# An antibody Fv against the helical face of MJ0287

The binder covers a mostly helical surface of MJ0287, an uncharacterized protein from Methanocaldococcus jannaschii. Two stretches of the target, far apart in sequence, meet here and present aromatic side chains among several glutamates. All structures and outcomes below are computed rather than measured, with each mutation judged from a model of the complex.

Target sequence: MRIPPPLSNNKNRNRRYKRSQFEVIFEILHIIKEGEQIKTRIMYAANLDWRNFSKYIDFLISNGFIKKNKEKFELTELGKKLYSSLYELFEIMNSKP

Starting Fv: VH: QVQLVQSGAEVKKPGASVKVSCKAFGYKVRVFEIHWVRQAPGQGLEWVGWILLSTGLSRYAQKFQGRVTMTRDTSISTAYMELSRLRSDDTAVYYCARLSLLLGYGFGSWGQGTMVTVSS VL: DIQMTQSPSSVSASVGDRVTIACQASQYISNNLNWYQQRPGKAPQLLIYAASSLHSGVPSRFSGSGSGTDFTLTINSLQPEDFATYYCQQSYSRPTTFGGGTKLEIK

Predicted complex (target, then binder):
């Protein structure tokens, strides 16, 4: 899996916190799940440029996590499972040792 | 575990706006929702809306649509709730809370609350 | 929206008593029901989640039961610190909604 470059408008600030690929994937799934189904609105909400966004969308479609019906993206059943699993992962990461 | 600390009490006149802050501590990743719940004196709990800290995506209860705006500043780990065109029945304690999927989609962490008083 | 109805609105009981609080959902919510305790002047605290699971640090005298639309919170052997207001919350569908609360007063 190709790792897209981090999105950054401020090098000092963004170097402190870089989104992992799984964080970006989760954010895209969350945005779609919460009703933002149009490509440009999802990209904007995820704070991605078109090049990086296209790579994540292509990955998600080709692996069966999302599907496109005309102009709208939806989570598949497998995509819903990925969403929940990632949320659980992040809750574990935010727990005390 | 995530801890939430809110800004101090506010006294406002009708027609003004108020902006309450909720600073999050003790997390390693920003991928969680902050929910806002208010409680008028002597009354129950009323859900206002949520914001995902990482993206800023938000959704509001229908009652507050058009008067509430939720934002965040990830550089200081802070969520905000702004309520405009205040009226006396907006007088309440406003809480922020973190949604936890592992706790039945319940609120496992709460801020201490911010009293907002709207009076002429 | 799913409406949550709590009963009774208030109850007065003595230390050592068994108290039961009911919560009814306006439609099916599976086991997606959480209970909160709110002491005077404090934020609510999660007590029970998923209808019957005790949150960390909650005394075993608290228990929850039910599924579907009818749920109960039971406090066995009431203690003075249990003086509080109790709220249920459905987490089945958005928007999440709360019951009206039950105020528990210690005689």
């Amino acid at each position: 899996m190709r790792i897209p470059p981090p999105l950054s408008n401020n090098k000092n600030r963004n170097r402190r916190y870089k989104r992992s690929q799984f964080e970006v994937i989760f954010e895209i799934l969350h945005i779609i799940k919460e009703g933002e189904q149009i490509k440009t609105r999802i990209m904007y909400a995820a704070n991605l440029d078109w090049r990086n966004f296209s790579k994540y969308i292509d990955f998600l479609i080709s692996n069966g996590f999302i599907k496109k019906n005309k102009e709208k993206f939806e989570l598949t059943e497998l995509g819903k499972k990925l969403y929940s699993s990632l949320y659980e992962l992040f809750e574990i990461m935010n727990s005390k040792p | 575990q995530v801890q939430l600390v809110q800004s101090g009490a506010e006294v406002k006149k009708p027609g003004a706006s108020v902006k309450v802050s909720c600073k999050a501590f003790g997390y390693k990743v920003r991928v969680f929702e902050i929910h806002w719940v208010r409680q008028a004196p002597g009354q129950g709990l009323e859900w206002v809306g949520w914001i995902l800290l990482s993206t800023g995506l938000s959704r509001y209860a229908q009652k507050f649509q058009g008067r509430v705006t939720m934002t965040r500043d990830t550089s200081i780990s802070t969520a905000y709730m702004e309520l405009s065109r205040l009226r006396s029945d907006d007088t309440a304690v406003y809480y922020c809370a973190r949604l936890s999927l592992l706790l039945g989609y319940g609120f496992g962490s709460w801020g201490q609350g911010t009293m907002v008083t709207v009076s002429s | 929206d799913i409406q949550m109805t709590q009963s009774p609105s208030s109850v007065s009981a003595s230390v050592g008593d068994r108290v039961t609080i009911a919560c009814q959902a306006s439609q099916y919510i599976s086991n997606n029901l959480n209970w909160y305790q709110q002491r005077p002047g404090k934020a609510p605290q999660l007590l029970i989640y998923a209808a019957s699971s005790l949150h960390s640090g909650v005394p075993s005298r608290f228990s929850g039961s039910g599924s579907g639309t009818d749920f109960t919170l039971t406090i066995n052997s009431l203690q003075p610190e249990d003086f509080a207001t109790y709220y249920c919350q459905q987490s089945y569908s958005r928007p999440t909604t709360f019951g009206g609360g039950t105020k528990l007063e210690i005689k």

Binder residues carry HC for the heavy chain or LC for the light chain, and residues without a prefix belong to the target. Numbering runs sequentially along each chain and follows no antibody scheme.

In the starting design, CDR-H1 lies against E23, F26, F90 and N94. CDR-H2 covers the stretch from E27 to E34, and CDR-H3 meets Y87, E88 and E91. The light chain contributes a salt bridge from LC R94 to E34.

## CDR-H1 and the surface around F26 and F90

The first design makes HC V31M, replacing a CDR-H1 valine that rests against E23, F26 and F90. The mutation is predicted to boost binding and is carried forward. Methionine keeps these contacts and also reaches E27. Its longer, flexible side chain probably fills more of the space between the aromatic rings and the nonpolar stems of the glutamates.

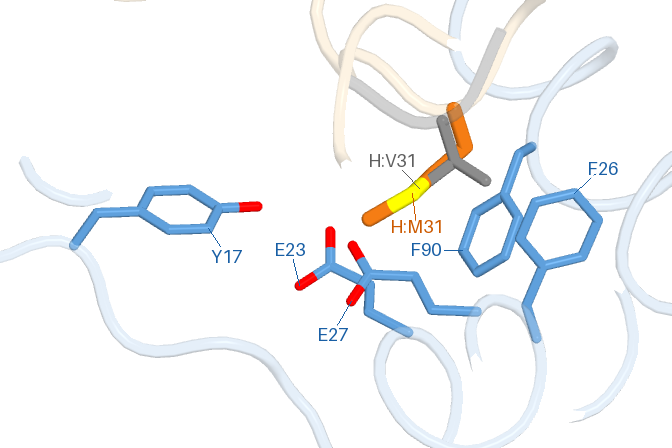
HC V31M is shown with the old side chain in gray, the new one in orange, and target residues Y17, E23, F26, E27 and F90 in blue. The close-ups each come from a single predicted structure, whose polar contacts are dashed; some don't hold up in repeat predictions, and the text doesn't count them.

The next design adds HC Y27E + HC V29F + HC L52T. In CDR-H1, HC Y27 grazes N94, while HC V29 sits against F90 and M93 and makes a backbone hydrogen bond to N94. HC L52, in CDR-H2, covers F26 and H30. Predicted affinity falls, and the mutations are dropped. The new glutamate hydrogen-bonds to N94 but lies near the like charge of E91. The phenylalanine adds packing against E23 and N94, whereas the threonine leaves F26 and hardly reaches H30. Charge repulsion and lost hydrophobic contact are both plausible causes, and this design cannot separate them.

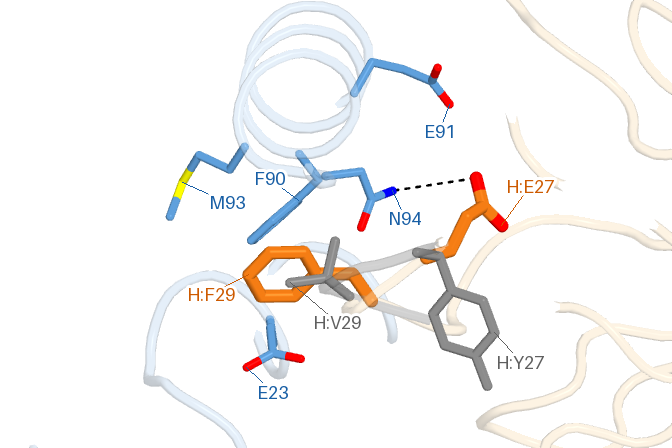
HC V29F and HC Y27E are shown with target residues E23, F90, E91, M93 and N94.

HC E33Y + LC R94K changes two charged residues near E34. HC E33 of CDR-H1 hydrogen-bonds to H30, though it is close to the negative charge of E34, and LC R94 of CDR-L3 forms the salt bridge to E34. The pair is predicted to be strongly deleterious and is not kept. The binder can no longer be placed reliably, so its new contacts are unknown. Tyrosine may be too bulky to preserve the bond to H30, or lysine may pair with E34 less well than arginine does.

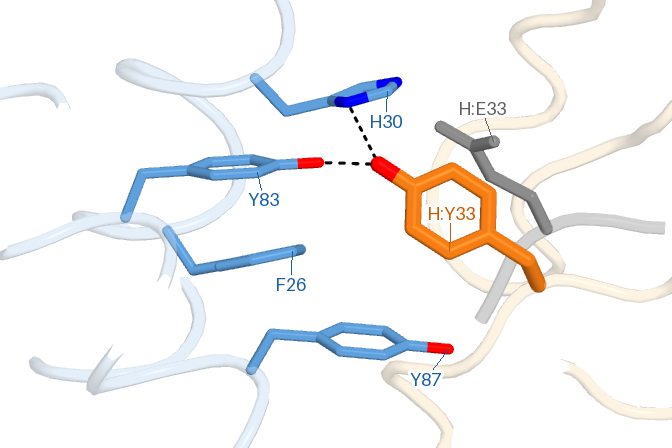
HC E33Y is shown with target residues F26, H30, Y83 and Y87.

HC V29K + HC F32Y stays within CDR-H1, replacing the valine on F90 and M93 and a phenylalanine in light contact with Y87 and N94. Predicted affinity falls sharply, leaving the best design so far unchanged. The modelled complex is too uncertain to interpret. Putting a charge against nonpolar side chains is a likely cost, but the added tyrosine hydroxyl may also contribute.

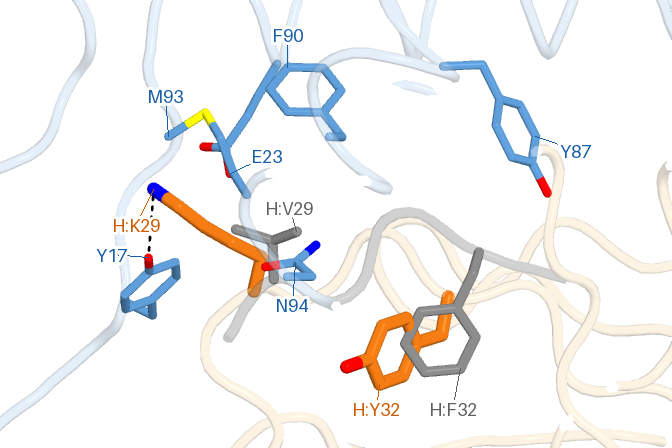
HC V29K and HC F32Y appear with target residues Y17, E23, Y87, F90, M93 and N94.

HC F32Q + HC S100N replaces the same phenylalanine near Y87 and N94, along with a CDR-H3 serine that hydrogen-bonds to E91. This design is predicted to diminish binding and is set aside. The glutamine lies against Y87 and bonds to E91, and the asparagine bonds to both. Meanwhile HC V29 comes away from F90 and M93, and the backbone bond from HC K28 to N94 gives way to one from HC Y27. The new polar contacts may not repay the lost packing, since polar groups must give up water to form them.

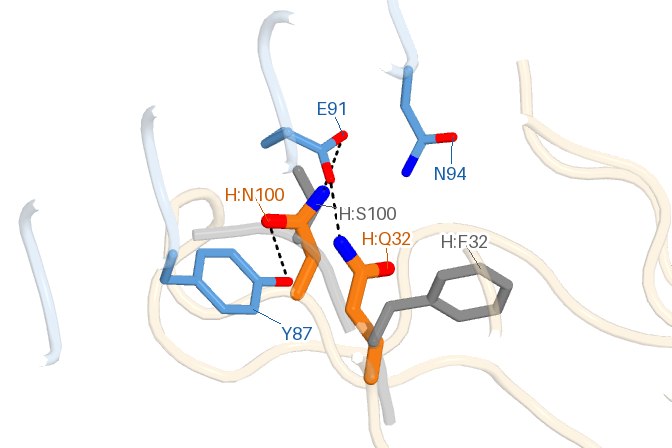
HC F32Q and HC S100N are shown with target residues Y87, E91 and N94.

HC R30M alters the CDR-H1 arginine that leans on Y17, in a target loop. It is predicted to be neutral, and arginine stays. Methionine only brushes R16 and Y17, and other contacts shift in both directions. The interface seems to depend little on a positive charge here.

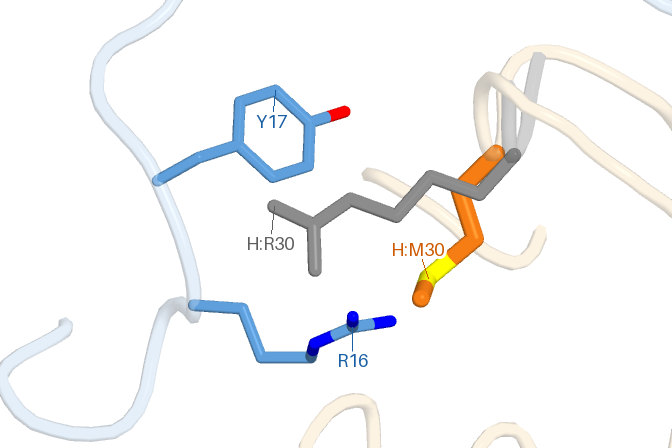
HC R30M is shown beside target residues R16 and Y17.

## CDR-H3 on the Y87 helix, and the neighboring loops

HC L101F + HC Y105G + HC G106A reworks CDR-H3. HC L101 lies on Y87 and E88 with its backbone bonded to E91, HC Y105 just reaches S84, and HC G106 has no lasting target contact. Predicted affinity rises, and all three mutations join HC V31M in the best design so far. The phenylalanine spreads across S84, Y87, E88 and E91 and keeps the backbone bond, although HC S100 loses its bond to E91. Neither HC G105 nor HC A106 holds a contact with the target. The broader ring is the most visible explanation, but the other two mutations could help by changing the shape of the loop.

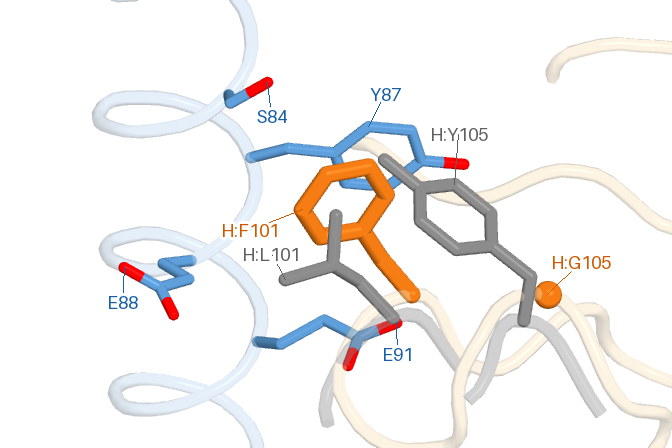
HC L101F and HC Y105G are shown with target residues S84, Y87, E88 and E91.

On that background comes HC V29F + HC M31V + HC L57F. The valine touches F90 and M93, the methionine spans E23, F26, E27 and F90, and the CDR-H2 leucine rests on I31. The combination is predicted to be deleterious and is discarded. HC F29 adds packing against E23 and N94, HC V31 retains the methionine's partners, and HC F57 extends to E34, E36 and A45. Elsewhere, E91 loses a salt bridge with HC R98 and its packing with HC F101. The changes may shift the binder at the expense of CDR-H3, though no single mutation can be blamed.

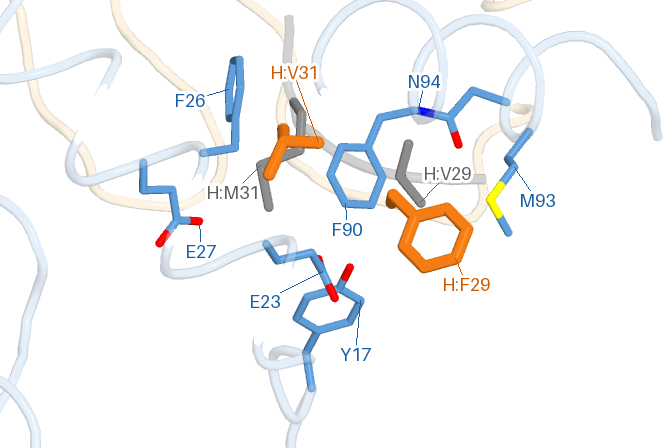
HC M31V and HC V29F appear with target residues Y17, E23, F26, E27, F90, M93 and N94.

HC K28S + HC L102A + LC R94K involves three loops. HC K28 bonds to N94 through its backbone, HC L102 lies against E88 and E91 with a backbone bond to the latter, and LC R94 pairs with E34. The design is predicted to diminish binding greatly and is not carried forward. It yields no dependable binding geometry. Alanine would offer the helix much less surface than leucine. LC R94K is also shared with the HC E33Y design, which casts suspicion on it without isolating its effect.

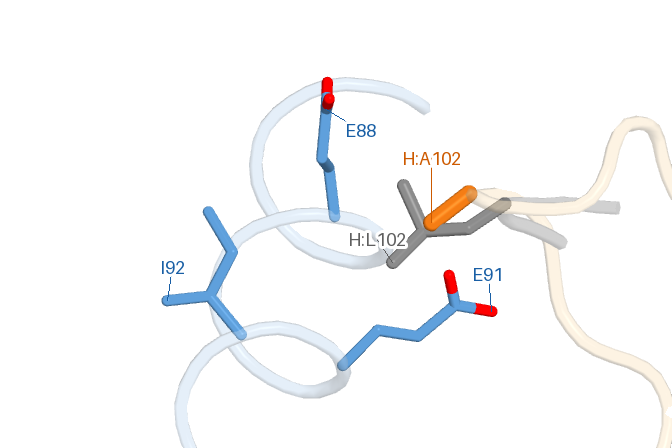
HC L102A is shown with target residues E88, E91 and I92.

HC M31V, now on its own, restores the starting valine where methionine touches E23, F26, E27 and F90. Predicted affinity falls, so methionine remains. Valine keeps the other partners but loses E27, mirroring the first design. Because valine does reach E27 when combined with HC V29F + HC L57F, the advantage of methionine probably lies in how fully it fills the site, more than in that one contact.

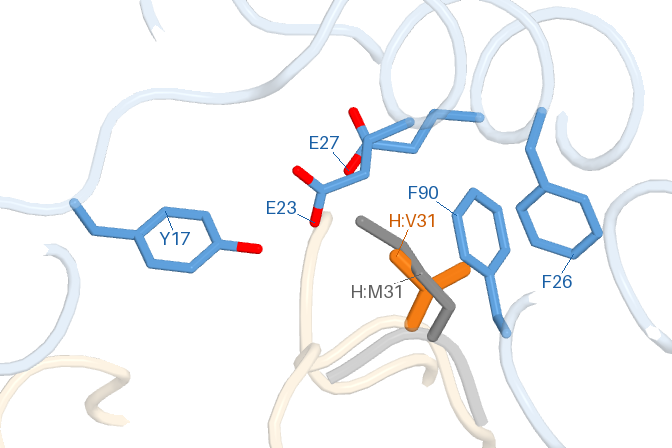
HC M31V is shown with target residues Y17, E23, F26, E27 and F90.

HC L57F + HC G105Y enlarges the leucine on I31 and returns tyrosine to a CDR-H3 position where glycine makes no regular contact. The pair is predicted to be deleterious, and neither mutation is kept. The phenylalanine touches I31, E36 and A45, while the salt bridge from HC R59 to E36 disappears. The tyrosine only skims S84 and Y87. The ring at HC 57 may disturb the charge pair beside it, or CDR-H3 may sit better with a flexible glycine.

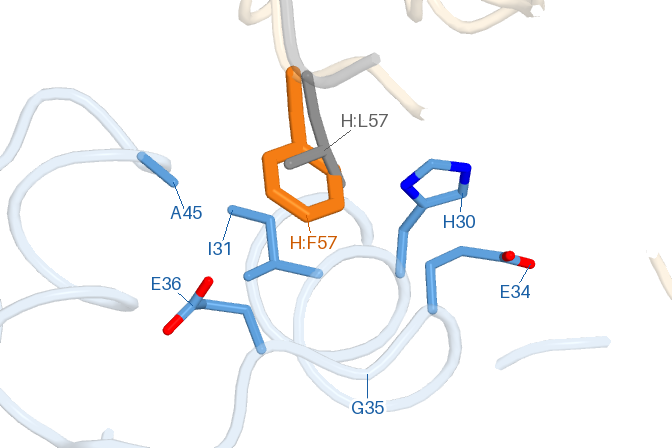
HC L57F is shown with target residues H30, I31, E34, G35, E36 and A45.

HC F101W enlarges the ring that covers S84, Y87, E88 and E91. Predicted affinity is essentially unchanged, and phenylalanine is retained. Tryptophan preserves these contacts and the backbone bond to E91, and also reaches Y83. The site appears to have room for a larger aromatic group but to gain little from it.

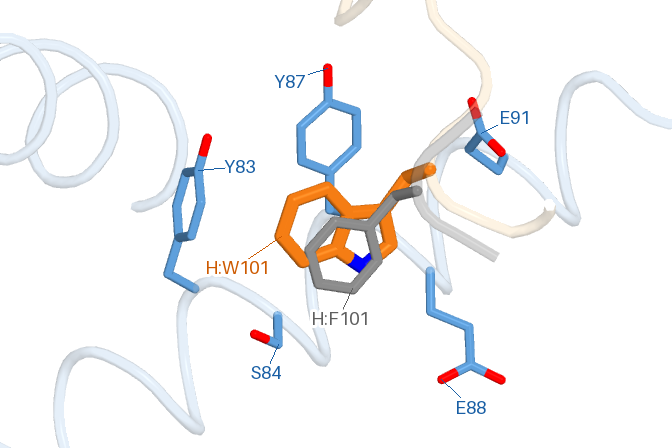
HC F101W is shown with target residues Y83, S84, Y87, E88 and E91.

## The flanks near M93 and E34

HC V29F + LC S53N pairs a change to the valine on F90 and M93, whose backbone bonds to N94, with one at a CDR-L2 serine that has no stable target contact. The design is predicted to boost binding strongly and becomes the best design so far. Neither new side chain stays in contact with the target. Instead the interface rearranges: HC F32 settles on Y87, the backbone of HC E33 bonds to Y87, and HC L57 meets H30. The salt bridges from HC R59 to E36 and from HC R98 to E91 are lost, as is the packing of HC F101 against E91.

Direct contacts do not explain the gain, which may come from a change in how the loops are seated. HC V29F also appears in two earlier combinations with lower predicted affinity, and neither mutation is tested alone, so the credit belongs to the pair.

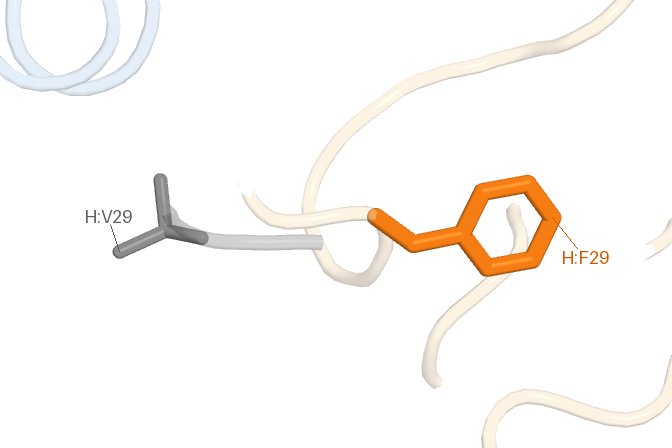
HC V29F is shown with the old binder laid onto the new pose, and no target residue is near enough to be drawn.

HC L57F is then made alone, at a leucine that now lies against H30, E34 and G35. Predicted affinity falls steeply, and leucine stays. The ring moves to I31, E36 and A45, a patch it also occupies in both earlier designs that contain it. Y87 loses its packing with HC F32 and its bonds to the backbones of HC E33 and HC L99, and HC E33 comes close to the like charge of E34. The bulkier side chain probably draws the binder out of its arrangement around Y87.

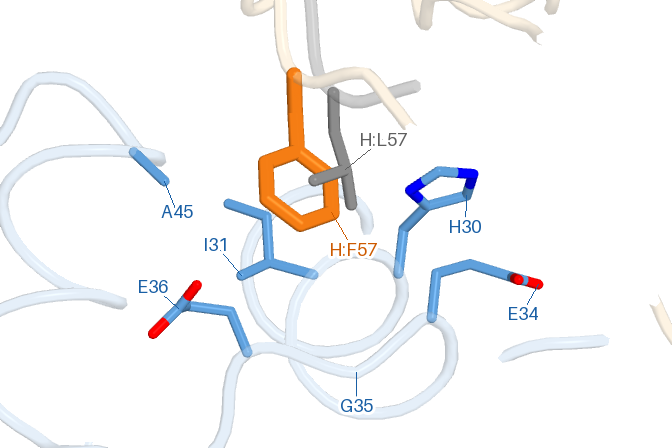
HC L57F appears with target residues H30, I31, E34, G35, E36 and A45.

## The whole interface

The best design overall carries HC V29F + HC V31M + HC L101F + HC Y105G + HC G106A + LC S53N. Its predicted binding is far stronger than that of the starting Fv, and its interface is modelled with confidence.

Final Fv: VH: QVQLVQSGAEVKKPGASVKVSCKAFGYKFRMFEIHWVRQAPGQGLEWVGWILLSTGLSRYAQKFQGRVTMTRDTSISTAYMELSRLRSDDTAVYYCARLSFLLGGAFGSWGQGTMVTVSS VL: DIQMTQSPSSVSASVGDRVTIACQASQYISNNLNWYQQRPGKAPQLLIYAASNLHSGVPSRFSGSGSGTDFTLTINSLQPEDFATYYCQQSYSRPTTFGGGTKLEIK

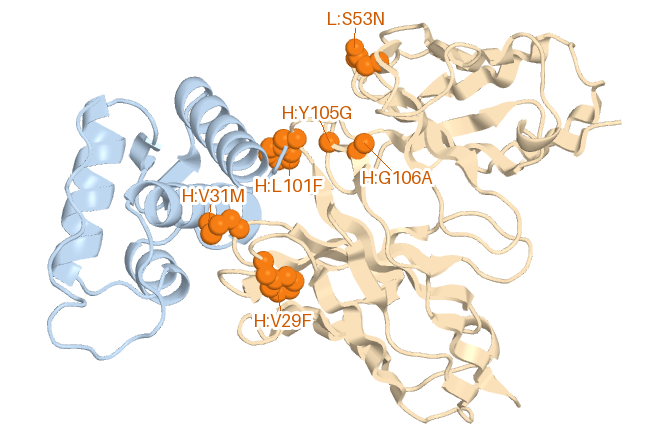
The final complex is shown with the target in pale blue, the binder in pale orange, and side chains that differ from the start as orange spheres.

The predictions favor a binder that lays hydrophobic side chains across the target's aromatic residues and the stems of its glutamates. The clearest preference is for methionine over valine at HC 31, against E23, F26, E27 and F90. Along the Y87 helix, the favored design has an aromatic ring at HC 101, where phenylalanine and tryptophan do about equally well, and leucine at HC 102. Y87 itself is held by HC F32 and the backbones of HC E33 and HC L99. The CDR-H3 mutations are supported only as a set, as is HC V29F + LC S53N.

Around this core, the favored design keeps hydrogen bonds from HC E33 to H30 and from HC S54 to E27, backbone bonds to E91 and N94, and the salt bridge from LC R94 to E34. HC 30 tolerates either arginine or methionine.

At HC 57 the predictions favor keeping leucine and avoiding phenylalanine, even though the ring reaches new target surface. With less certainty, since the evidence comes from combined mutations, they also argue against an acid at HC 27 near E91, a charge at HC 29, more polar residues at HC 32, tyrosine at HC 33, smaller side chains at HC 52 or HC 102, and lysine at LC 94.